# Shaping an antibody against a single-stranded DNA-binding protein

The target is a single-stranded DNA-binding protein from Actinomycetes, possibly just one domain of it. The binder is an antibody Fv with a heavy chain (HC) and a light chain (LC), numbered sequentially along each chain.

Target sequence: MSGETTTTVVGNLTDDPELHHTPVGPVVSFTVATAARVLDRASGEWKDGDPLFLRCSLWHTPAEHAAASLHRGARVIVTGRLRQRSFETPGGEKRTVIELAADEVGASLRFAPTRVRLPLRDASDGVTPASA

Starting antibody: VH: EVQLQESGPSLVKPSQTLSLTCSVTGDSVTSKTWSWIRKFPGNKLEYMGYIDYDGNTDYHPSLKSRISITRDTSKNQYYLQLNSVTTEDTATYYCASGTGKVWGAGTTVTVSS VL: DIVLTQSPATLSVTPGDSVSLSCRASQSISYLLHWYQQKSHESPRLLIKYAEVLLSGIPSRFSGSGSGTDFTLSINSVETEDFGMYFCQQVSTSVKTFGGGTKLEIK

Folding the sequences together gives this model.
């Protein structure tokens, strides 16, 4: 699939992820706010510029994991493919948006620790271990 | 911070259409999924349906023939329309965010002659 | 439709007791279950999302567990403000059905 722009964005979720169920599987939507570092001409210091907002989508089992694991304000690293989507609102307005079709989403450890959780197993698979 | 407030009639006659408004403040009605949920006498909750940020909807199967959820971005509101009501539609109606994190205070609607 | 069965329908306890509320799904919903509290004359309040994730601002005496079809909400050392209705909600489908509720009341 040549011609797609692959990118990595780092930033904070603007709200809790929204998990949707579709005929082809689950998908999660979330928006990442990221800020470029810009030189402040007055002070000579680098600082955060205006936020950029990028709507992301993630499909299938990772979508369920993201919905359960991430929340408003969580800092994430998202890799995926940039896509332009155009549509018409119910009121007849044409809109064009840039979205990230995510391949991977990870929690950023830059400012806070996180806890790794083992994948859930099907409870019908086997014997529950004896407690000590 | 997001706040939701329901408004509409408290009494509707059988066979008429129930119309409710949810006013959204602190966020755009196009930024999230928004839902309608009702609580019947006897403390039973029913998820009625939603409208998402693109304007797509889905509804409880038992309501699909008579429900409509719409929105007006200029007023920052979304709406419930329930046609052909009966006394079984008497309930407290809530608007809520799609994640269930934010709810309106609810509005009680009685369907009677 | 996915049916959620909550038990018991009513649970009478003394403040300080520890309790567990059950929610059973008619089919596997993985961990896609939320828990709500609703007190008299109030709107529902989301306590726990995705079976075990406690919402910010909810006291740590609340916890959730389970996956598949069997889910539990636990309250360690019930306080007087905890009395009210508790509902589970499955979120594995677009129409997010609720359980019938458990009433937690003072003994």

The site includes a strand from Glu18 to His21, the loop before it with Asp15 and Asp16, and a helix bearing Glu64, His65, Ala67 and Ala68. Arg55, Arg85, Phe87 and Glu99 lie on other strands. Residues marked HC or LC belong to the antibody, and all others to the target.

All structures and binding outcomes here come from computed models of the complex, not from measurement. Each round is compared with the reference, the best design so far. That is initially the starting antibody, which has no reliable binding pose.

## Round 1: LC Y31F

What happens when a CDR-L1 tyrosine loses its hydroxyl?

Result: Predicted affinity rises sharply, and this design becomes the reference. The antibody now settles into a pose, with LC Phe31 against Glu64, His65 and Ala68. A plain ring may suit this helix surface because it has no hydroxyl to strip of water.

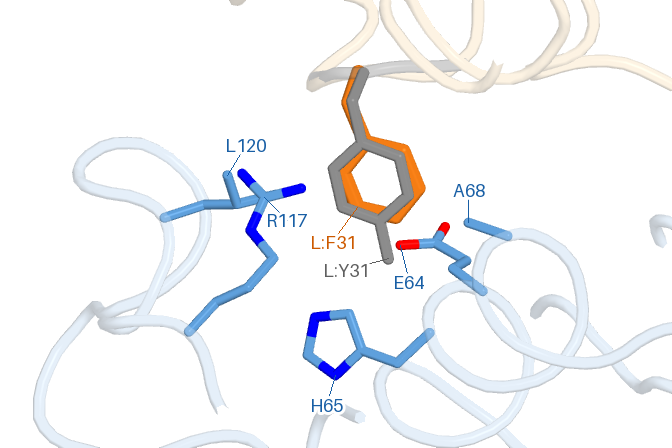
LC Y31F near Glu64, His65 and Ala68, with the old side chain gray, the new one orange and target residues blue. Here and below, any dashes link polar atoms that lie close in one sampled model; the discussion ignores those that don't recur across predictions.

## Round 2: HC D54W + LC T93Y + LC S94Q

How do larger side chains fare in CDR-H2 and CDR-L3?

Result: Predicted affinity is essentially unchanged, so the reference stays. HC Asp54 forms a salt bridge with Arg85 and rests on Phe87. Tryptophan gives up the bridge but spreads across Arg55, Arg85, Phe87, Val97 and Glu99, perhaps an even trade. The LC positions only graze the target before and after.

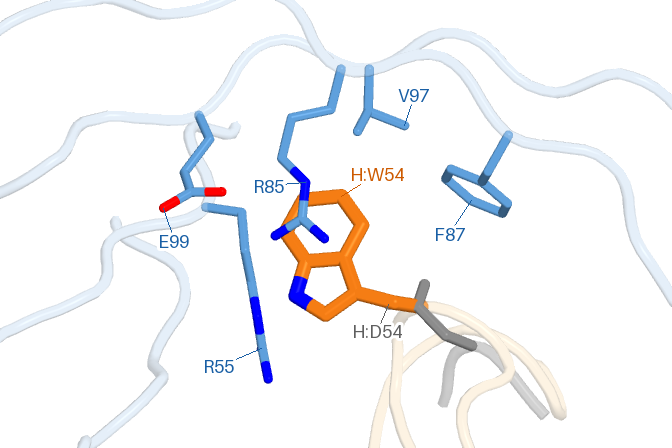
HC D54W with Arg55, Arg85, Phe87, Val97 and Glu99.

## Round 3: HC T33H + LC L55E + LC K96Y

What comes of changing CDR-H1, CDR-L2 and CDR-L3 together?

Result: The design ranks far lower, has no dependable pose and is dropped. In the reference, HC Thr33 hydrogen-bonds to Glu18, including through backbone, and leans on His20, while neither LC residue makes steady contact. A histidine too bulky for that spot is a plausible cause, though it is not tested alone.

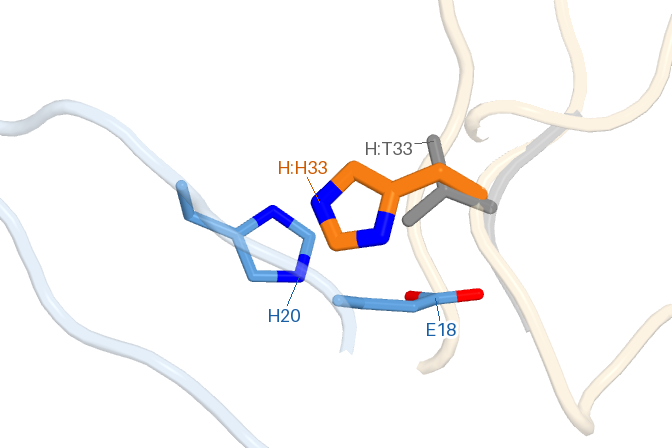
HC T33H overlaid on the reference pose, beside Glu18 and His20.

## Round 4: HC K101R + LC V91H + LC S92H

What do an arginine in CDR-H3 and two histidines in CDR-L3 do?

Result: The set is predicted to be tolerated, with no real gain, and is not kept. HC Lys101 pairs with Asp16, whereas the arginine sits near the like-charged Arg72. The backbone hydrogen bond to His21 disappears at LC 91 but survives at LC 92. The contacts do not explain why these losses cost so little.

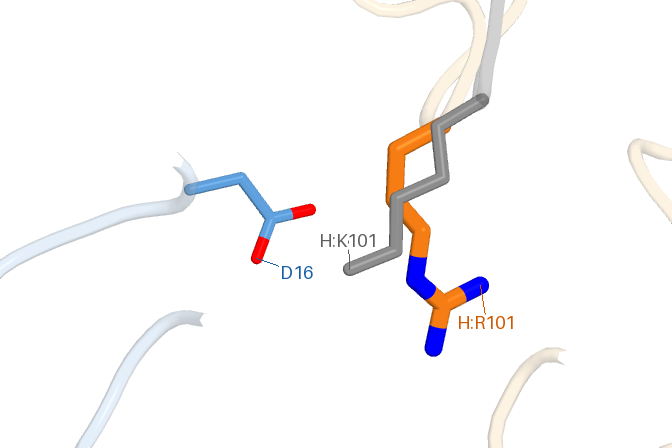
HC K101R beside Asp16.

## Round 5: HC G98F + LC K96Y

What if CDR-H3 and CDR-L3 each receive an aromatic ring?

Result: Predicted affinity increases greatly, making this the new reference. Neither original residue holds steady contact. Now HC Phe98 lies across Glu18, Leu19 and His20, and LC Tyr96 meets His21. The pose shifts, bringing HC Tyr50 against His20 and HC Tyr53 against Ser29.

Flat rings probably suit this histidine-bearing strand, although the credit cannot be divided between them. LC K96Y also appears in round 3, a reminder that a poorly ranked combination can contain a residue worth revisiting.

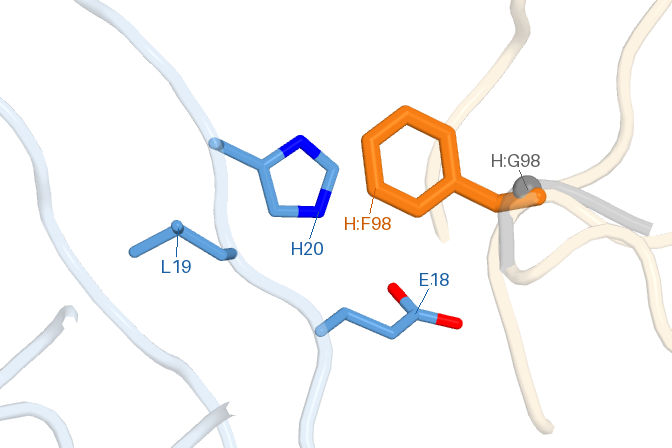
HC G98F with Glu18, Leu19 and His20.

## Round 6: HC D54L + LC L32F + LC T93A

How does more hydrophobic character in CDR-H2, CDR-L1 and CDR-L3 play out?

Result: The combination is computed to be strongly unfavorable and is discarded. HC Leu54 loses the Arg85 salt bridge and makes little contact in return. LC Phe32 adds Leu19 to the leucine's contact with Glu64, but LC Phe31 comes off His65 and HC Tyr53 off Ser29. LC 93 remains marginal. A new bridge from LC Lys49 to Asp16 apparently cannot compensate.

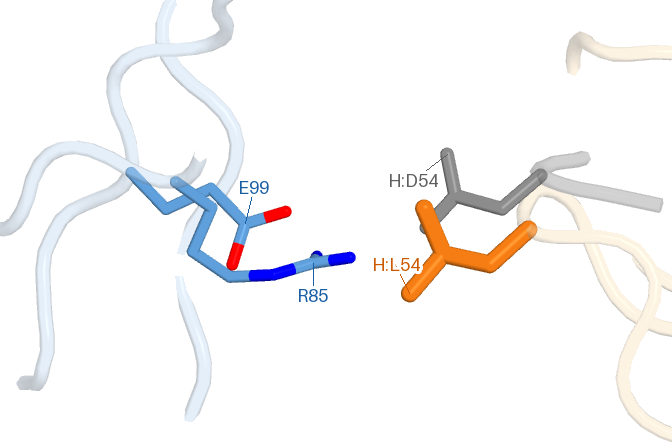
HC D54L beside Arg85 and Glu99.

## Round 7: LC S94A

Does the hydroxyl of this CDR-L3 serine matter?

Result: Predicted affinity holds about level, and the reference stands. Serine and alanine both just brush His21, suggesting that this position contributes little.

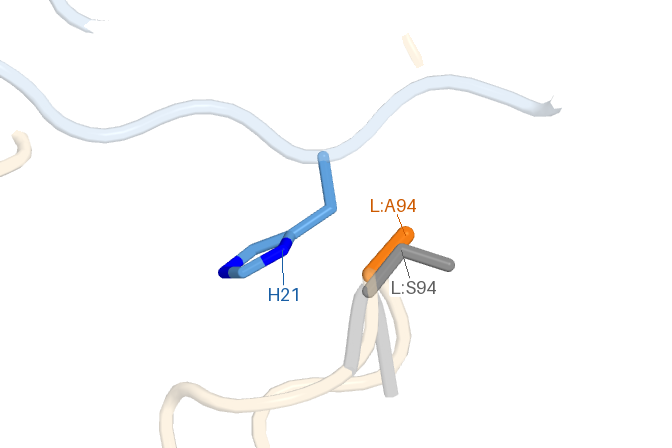
LC S94A near His21.

## Round 8: LC K49Y

What happens when a framework lysine becomes tyrosine?

Result: Predicted affinity falls steeply, no clear pose emerges, and the mutation is rejected. LC Lys49 only skims Asp16 and Leu70, so direct contacts hardly account for this. Its charge may complement the acidic loop, or a ring may not fit.

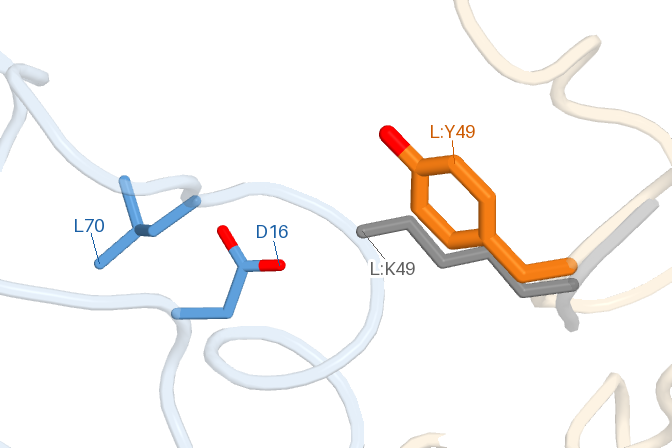
LC K49Y overlaid on the reference pose, near Asp16 and Leu70.

## Round 9: HC D27M + HC Y53W + LC K49F

How do three nonpolar substitutions in CDR-H1, CDR-H2 and the LC framework fare?

Result: This variant ranks much lower, lacks a settled pose and is set aside. Methionine removes a likely repulsion between HC Asp27 and Asp15. Tryptophan, however, replaces HC Tyr53, which hydrogen-bonds to Ser29 and rests on Arg55. LC 49 again trades its charge for a ring, which by analogy with round 8 could be enough.

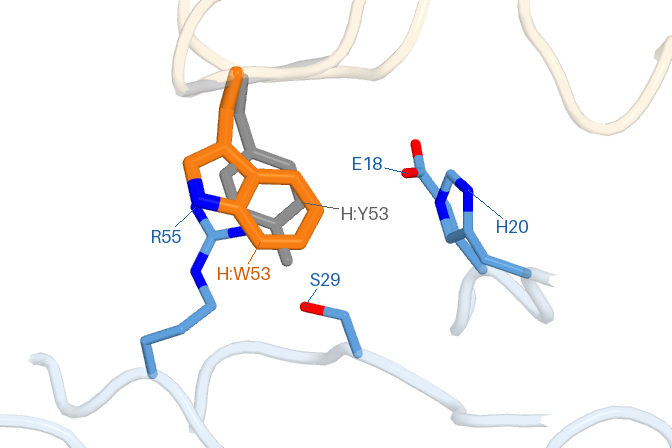
HC Y53W overlaid on the reference pose, with Glu18, His20, Ser29 and Arg55.

## Round 10: HC Y50A

What follows from trimming a CDR-H2 tyrosine to alanine?

Result: The mutation is predicted to be severely damaging, leaving the pose uncertain, and is not kept. HC Tyr50 both presses against His20 and hydrogen-bonds to it. Alanine can replace neither role, which points to this tyrosine as an anchor.

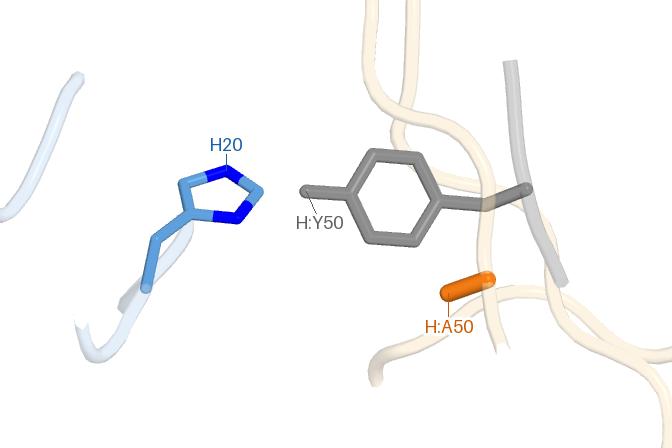
HC Y50A beside His20.

## Round 11: HC D54S + LC S92L

What about serine in CDR-H2 and leucine in CDR-L3?

Result: Predicted affinity decreases heavily and no convincing pose remains, so the reference holds. Serine offers neither the aspartate's charge for Arg85 nor the broad surface of round 2's tryptophan. Leucine might disturb the backbone hydrogen bond from LC Ser92 to His21, although histidine preserved it. Either mutation could be responsible.

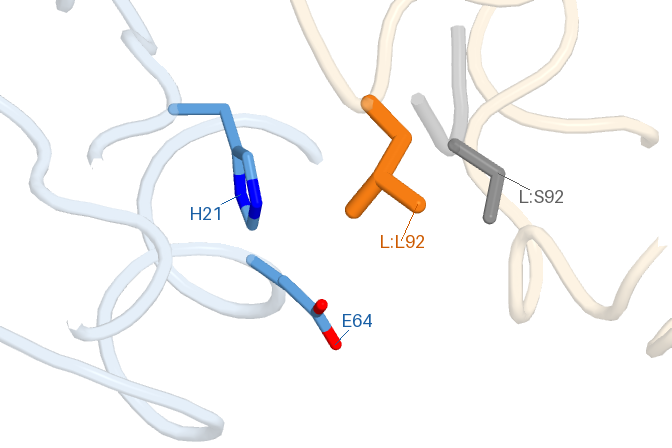
LC S92L with His21 and Glu64.

## Round 12: HC S31V + HC Y50K + HC F98N

What does one mutation in each HC CDR do?

Result: The design ranks lower and is passed over. HC Lys50 keeps a hydrogen bond to His20 without the tyrosine's packing, and HC Asn98 only grazes Leu19 and His20, which the phenylalanine covers. HC 31 loses a faint contact with Arg55, and HC Tyr53 leaves Ser29. Polar contact alone seems a poor substitute for the rings.

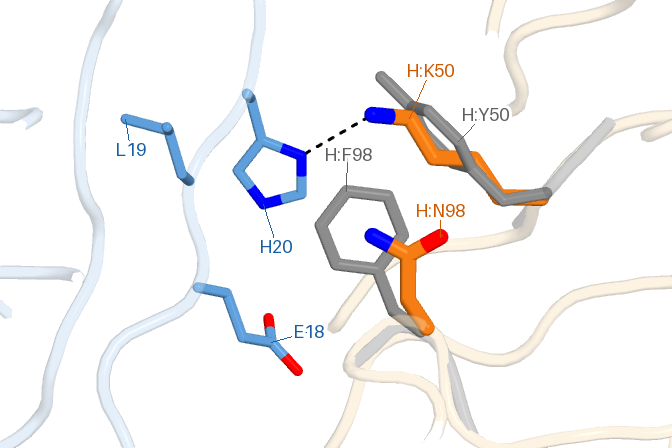
HC F98N + HC Y50K with Glu18, Leu19 and His20.

## Round 13: HC T33V + HC Y50L

How do aliphatic side chains behave at these CDR-H1 and CDR-H2 positions?

Result: Predicted affinity falls a long way, the pose is unresolved, and both are dropped. Valine matches the shape of HC Thr33 but has no hydroxyl for Glu18, while leucine cannot hydrogen-bond to His20 as HC Tyr50 does. Hydrophobic bulk alone is probably insufficient here.

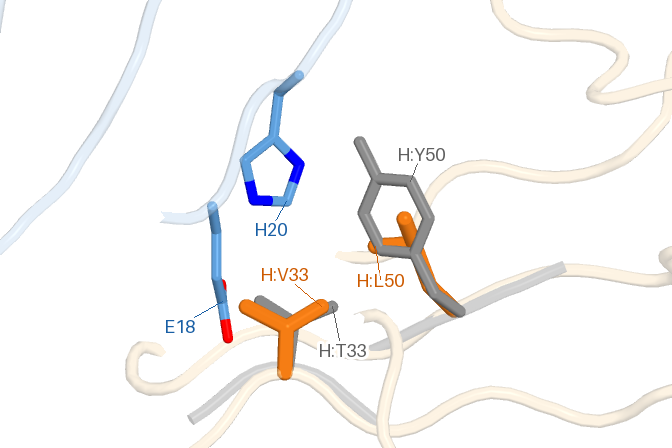
HC T33V + HC Y50L overlaid on the reference pose, beside Glu18 and His20.

## Round 14: HC N56D + LC L32F + LC T93S

What happens with an acid in CDR-H2, a ring in CDR-L1 and a serine in CDR-L3?

Result: The trio is computed to be highly unfavorable and goes no further. HC 56 stays out of steady contact, and LC 93 stays at the fringe of His21. As in round 6, LC Phe32 reaches Leu19 while LC Phe31 loses His65, suggesting that the larger residue displaces its neighbor.

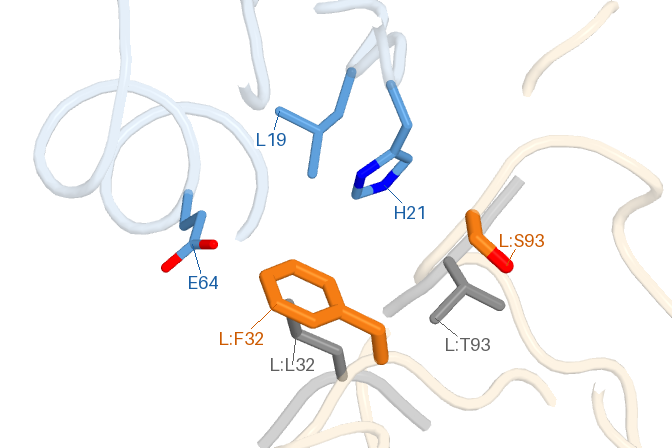
LC L32F + LC T93S with Leu19, His21 and Glu64.

## Round 15: HC D54E + HC D58Y + LC V95T

What do a longer acid and a tyrosine in CDR-H2 bring, alongside a CDR-L3 threonine?

Result: The set is predicted to be advantageous and becomes the reference. HC Glu54 retains both the Arg85 salt bridge and the like-charge proximity to Glu99. HC 58 and LC 95 make no steady contact before or after, and HC Tyr53 loses its packing on Ser29. The contacts leave the gain unexplained, and no single mutation can claim it.

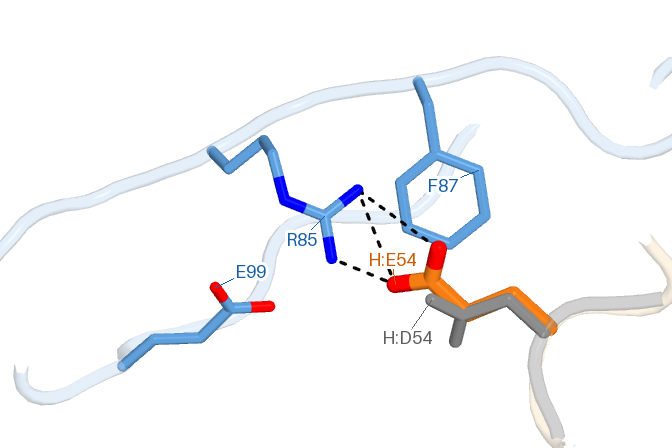
HC D54E with Arg85, Phe87 and Glu99.

## Round 16: HC K32G + HC K101R + LC L32R

How does rearranging positive charge across CDR-H1, CDR-H3 and CDR-L1 work out?

Result: Predicted affinity decreases sharply, so the reference is retained. Glycine removes the salt bridge from HC Lys32 to Asp15. HC Arg101 keeps the Asp16 bridge, and LC Arg32 forms one with Glu64. The pose shifts, and LC Lys49 gains hydrogen bonds to the backbone of Ala67 and Leu70, but LC Phe31 loses His65 and Ala68. The losses appear to outweigh the new contacts.

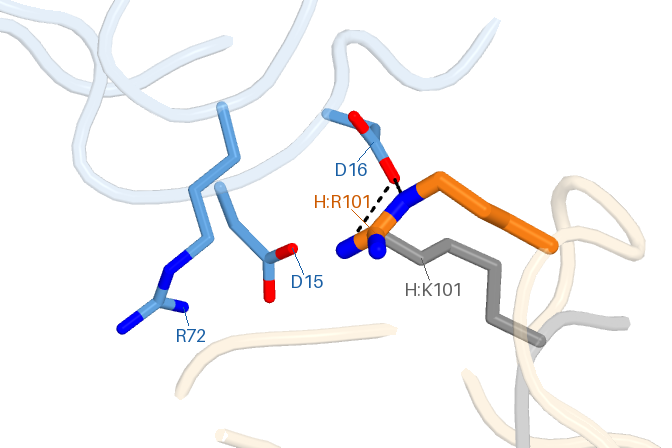
HC K101R with Asp15, Asp16 and Arg72.

## Round 17: HC T33H + HC F98D + LC V91T

What comes of polar replacements in CDR-H1, CDR-H3 and CDR-L3?

Result: The variant ranks far lower, with no trustworthy pose, and is discarded. Aspartate removes the HC Phe98 ring and would put negative charge near Glu18. Histidine again replaces HC Thr33 and its bonds to that residue. LC Val91 bonds to His21 through backbone, so its replacement may matter less.

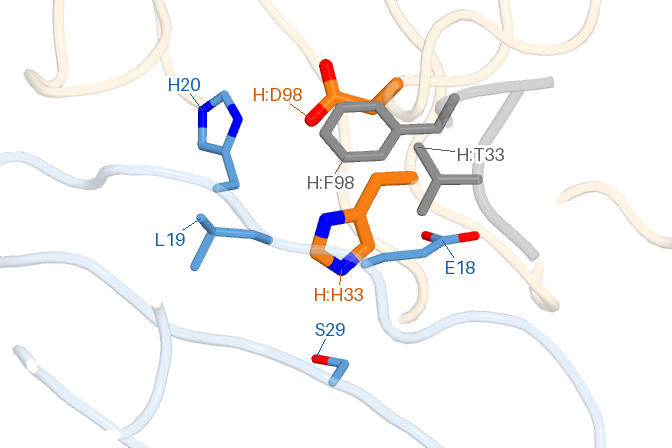
HC T33H + HC F98D overlaid on the reference pose, with Glu18, Leu19, His20 and Ser29.

## The resulting design

The best design comes from round 15 and carries HC D54E + HC D58Y + HC G98F + LC Y31F + LC V95T + LC K96Y. It ranks far above the start, and its interface is predicted with confidence.

Final antibody: VH: EVQLQESGPSLVKPSQTLSLTCSVTGDSVTSKTWSWIRKFPGNKLEYMGYIDYEGNTYYHPSLKSRISITRDTSKNQYYLQLNSVTTEDTATYYCASFTGKVWGAGTTVTVSS VL: DIVLTQSPATLSVTPGDSVSLSCRASQSISFLLHWYQQKSHESPRLLIKYAEVLLSGIPSRFSGSGSGTDFTLSINSVETEDFGMYFCQQVSTSTYTFGGGTKLEIK

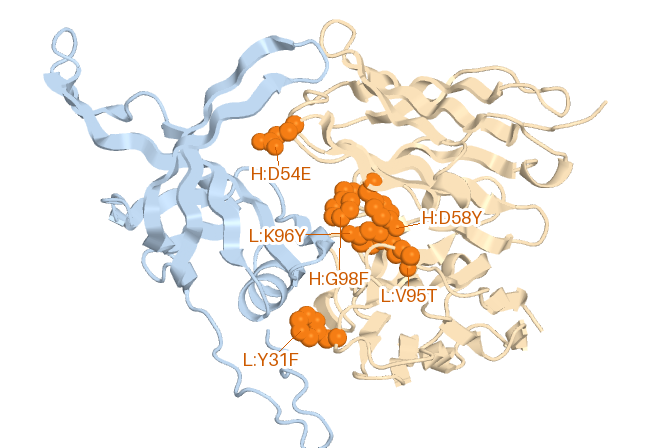
The whole final complex, with the target pale blue, the antibody pale orange and side chains that differ from the start as orange spheres.

## What this target wants

The predictions favor aromatic cover along the Glu18 to His21 strand, from HC Phe98, HC Tyr50 and LC Tyr96. Hydrogen bonds accompany it: HC Tyr50 to His20, the small polar HC Thr33 to Glu18, and backbone bonds from LC 91 and LC 92 to His21. On the helix, they favor phenylalanine over tyrosine at LC 31, with leucine beside it at LC 32.

Around this core, the modeled charges are largely complementary. HC Lys32 and HC Lys101 meet Asp15 and Asp16, while HC Glu54 and LC Glu52 meet Arg85 and Arg117. LC 94 appears permissive.

The predictions argue against a ring at LC 49 and against removing the tyrosine at HC 50. With less certainty, since these changes come only in combinations, they also disfavor replacing HC Thr33 or HC Phe98, enlarging LC Leu32, or putting leucine or serine at HC 54.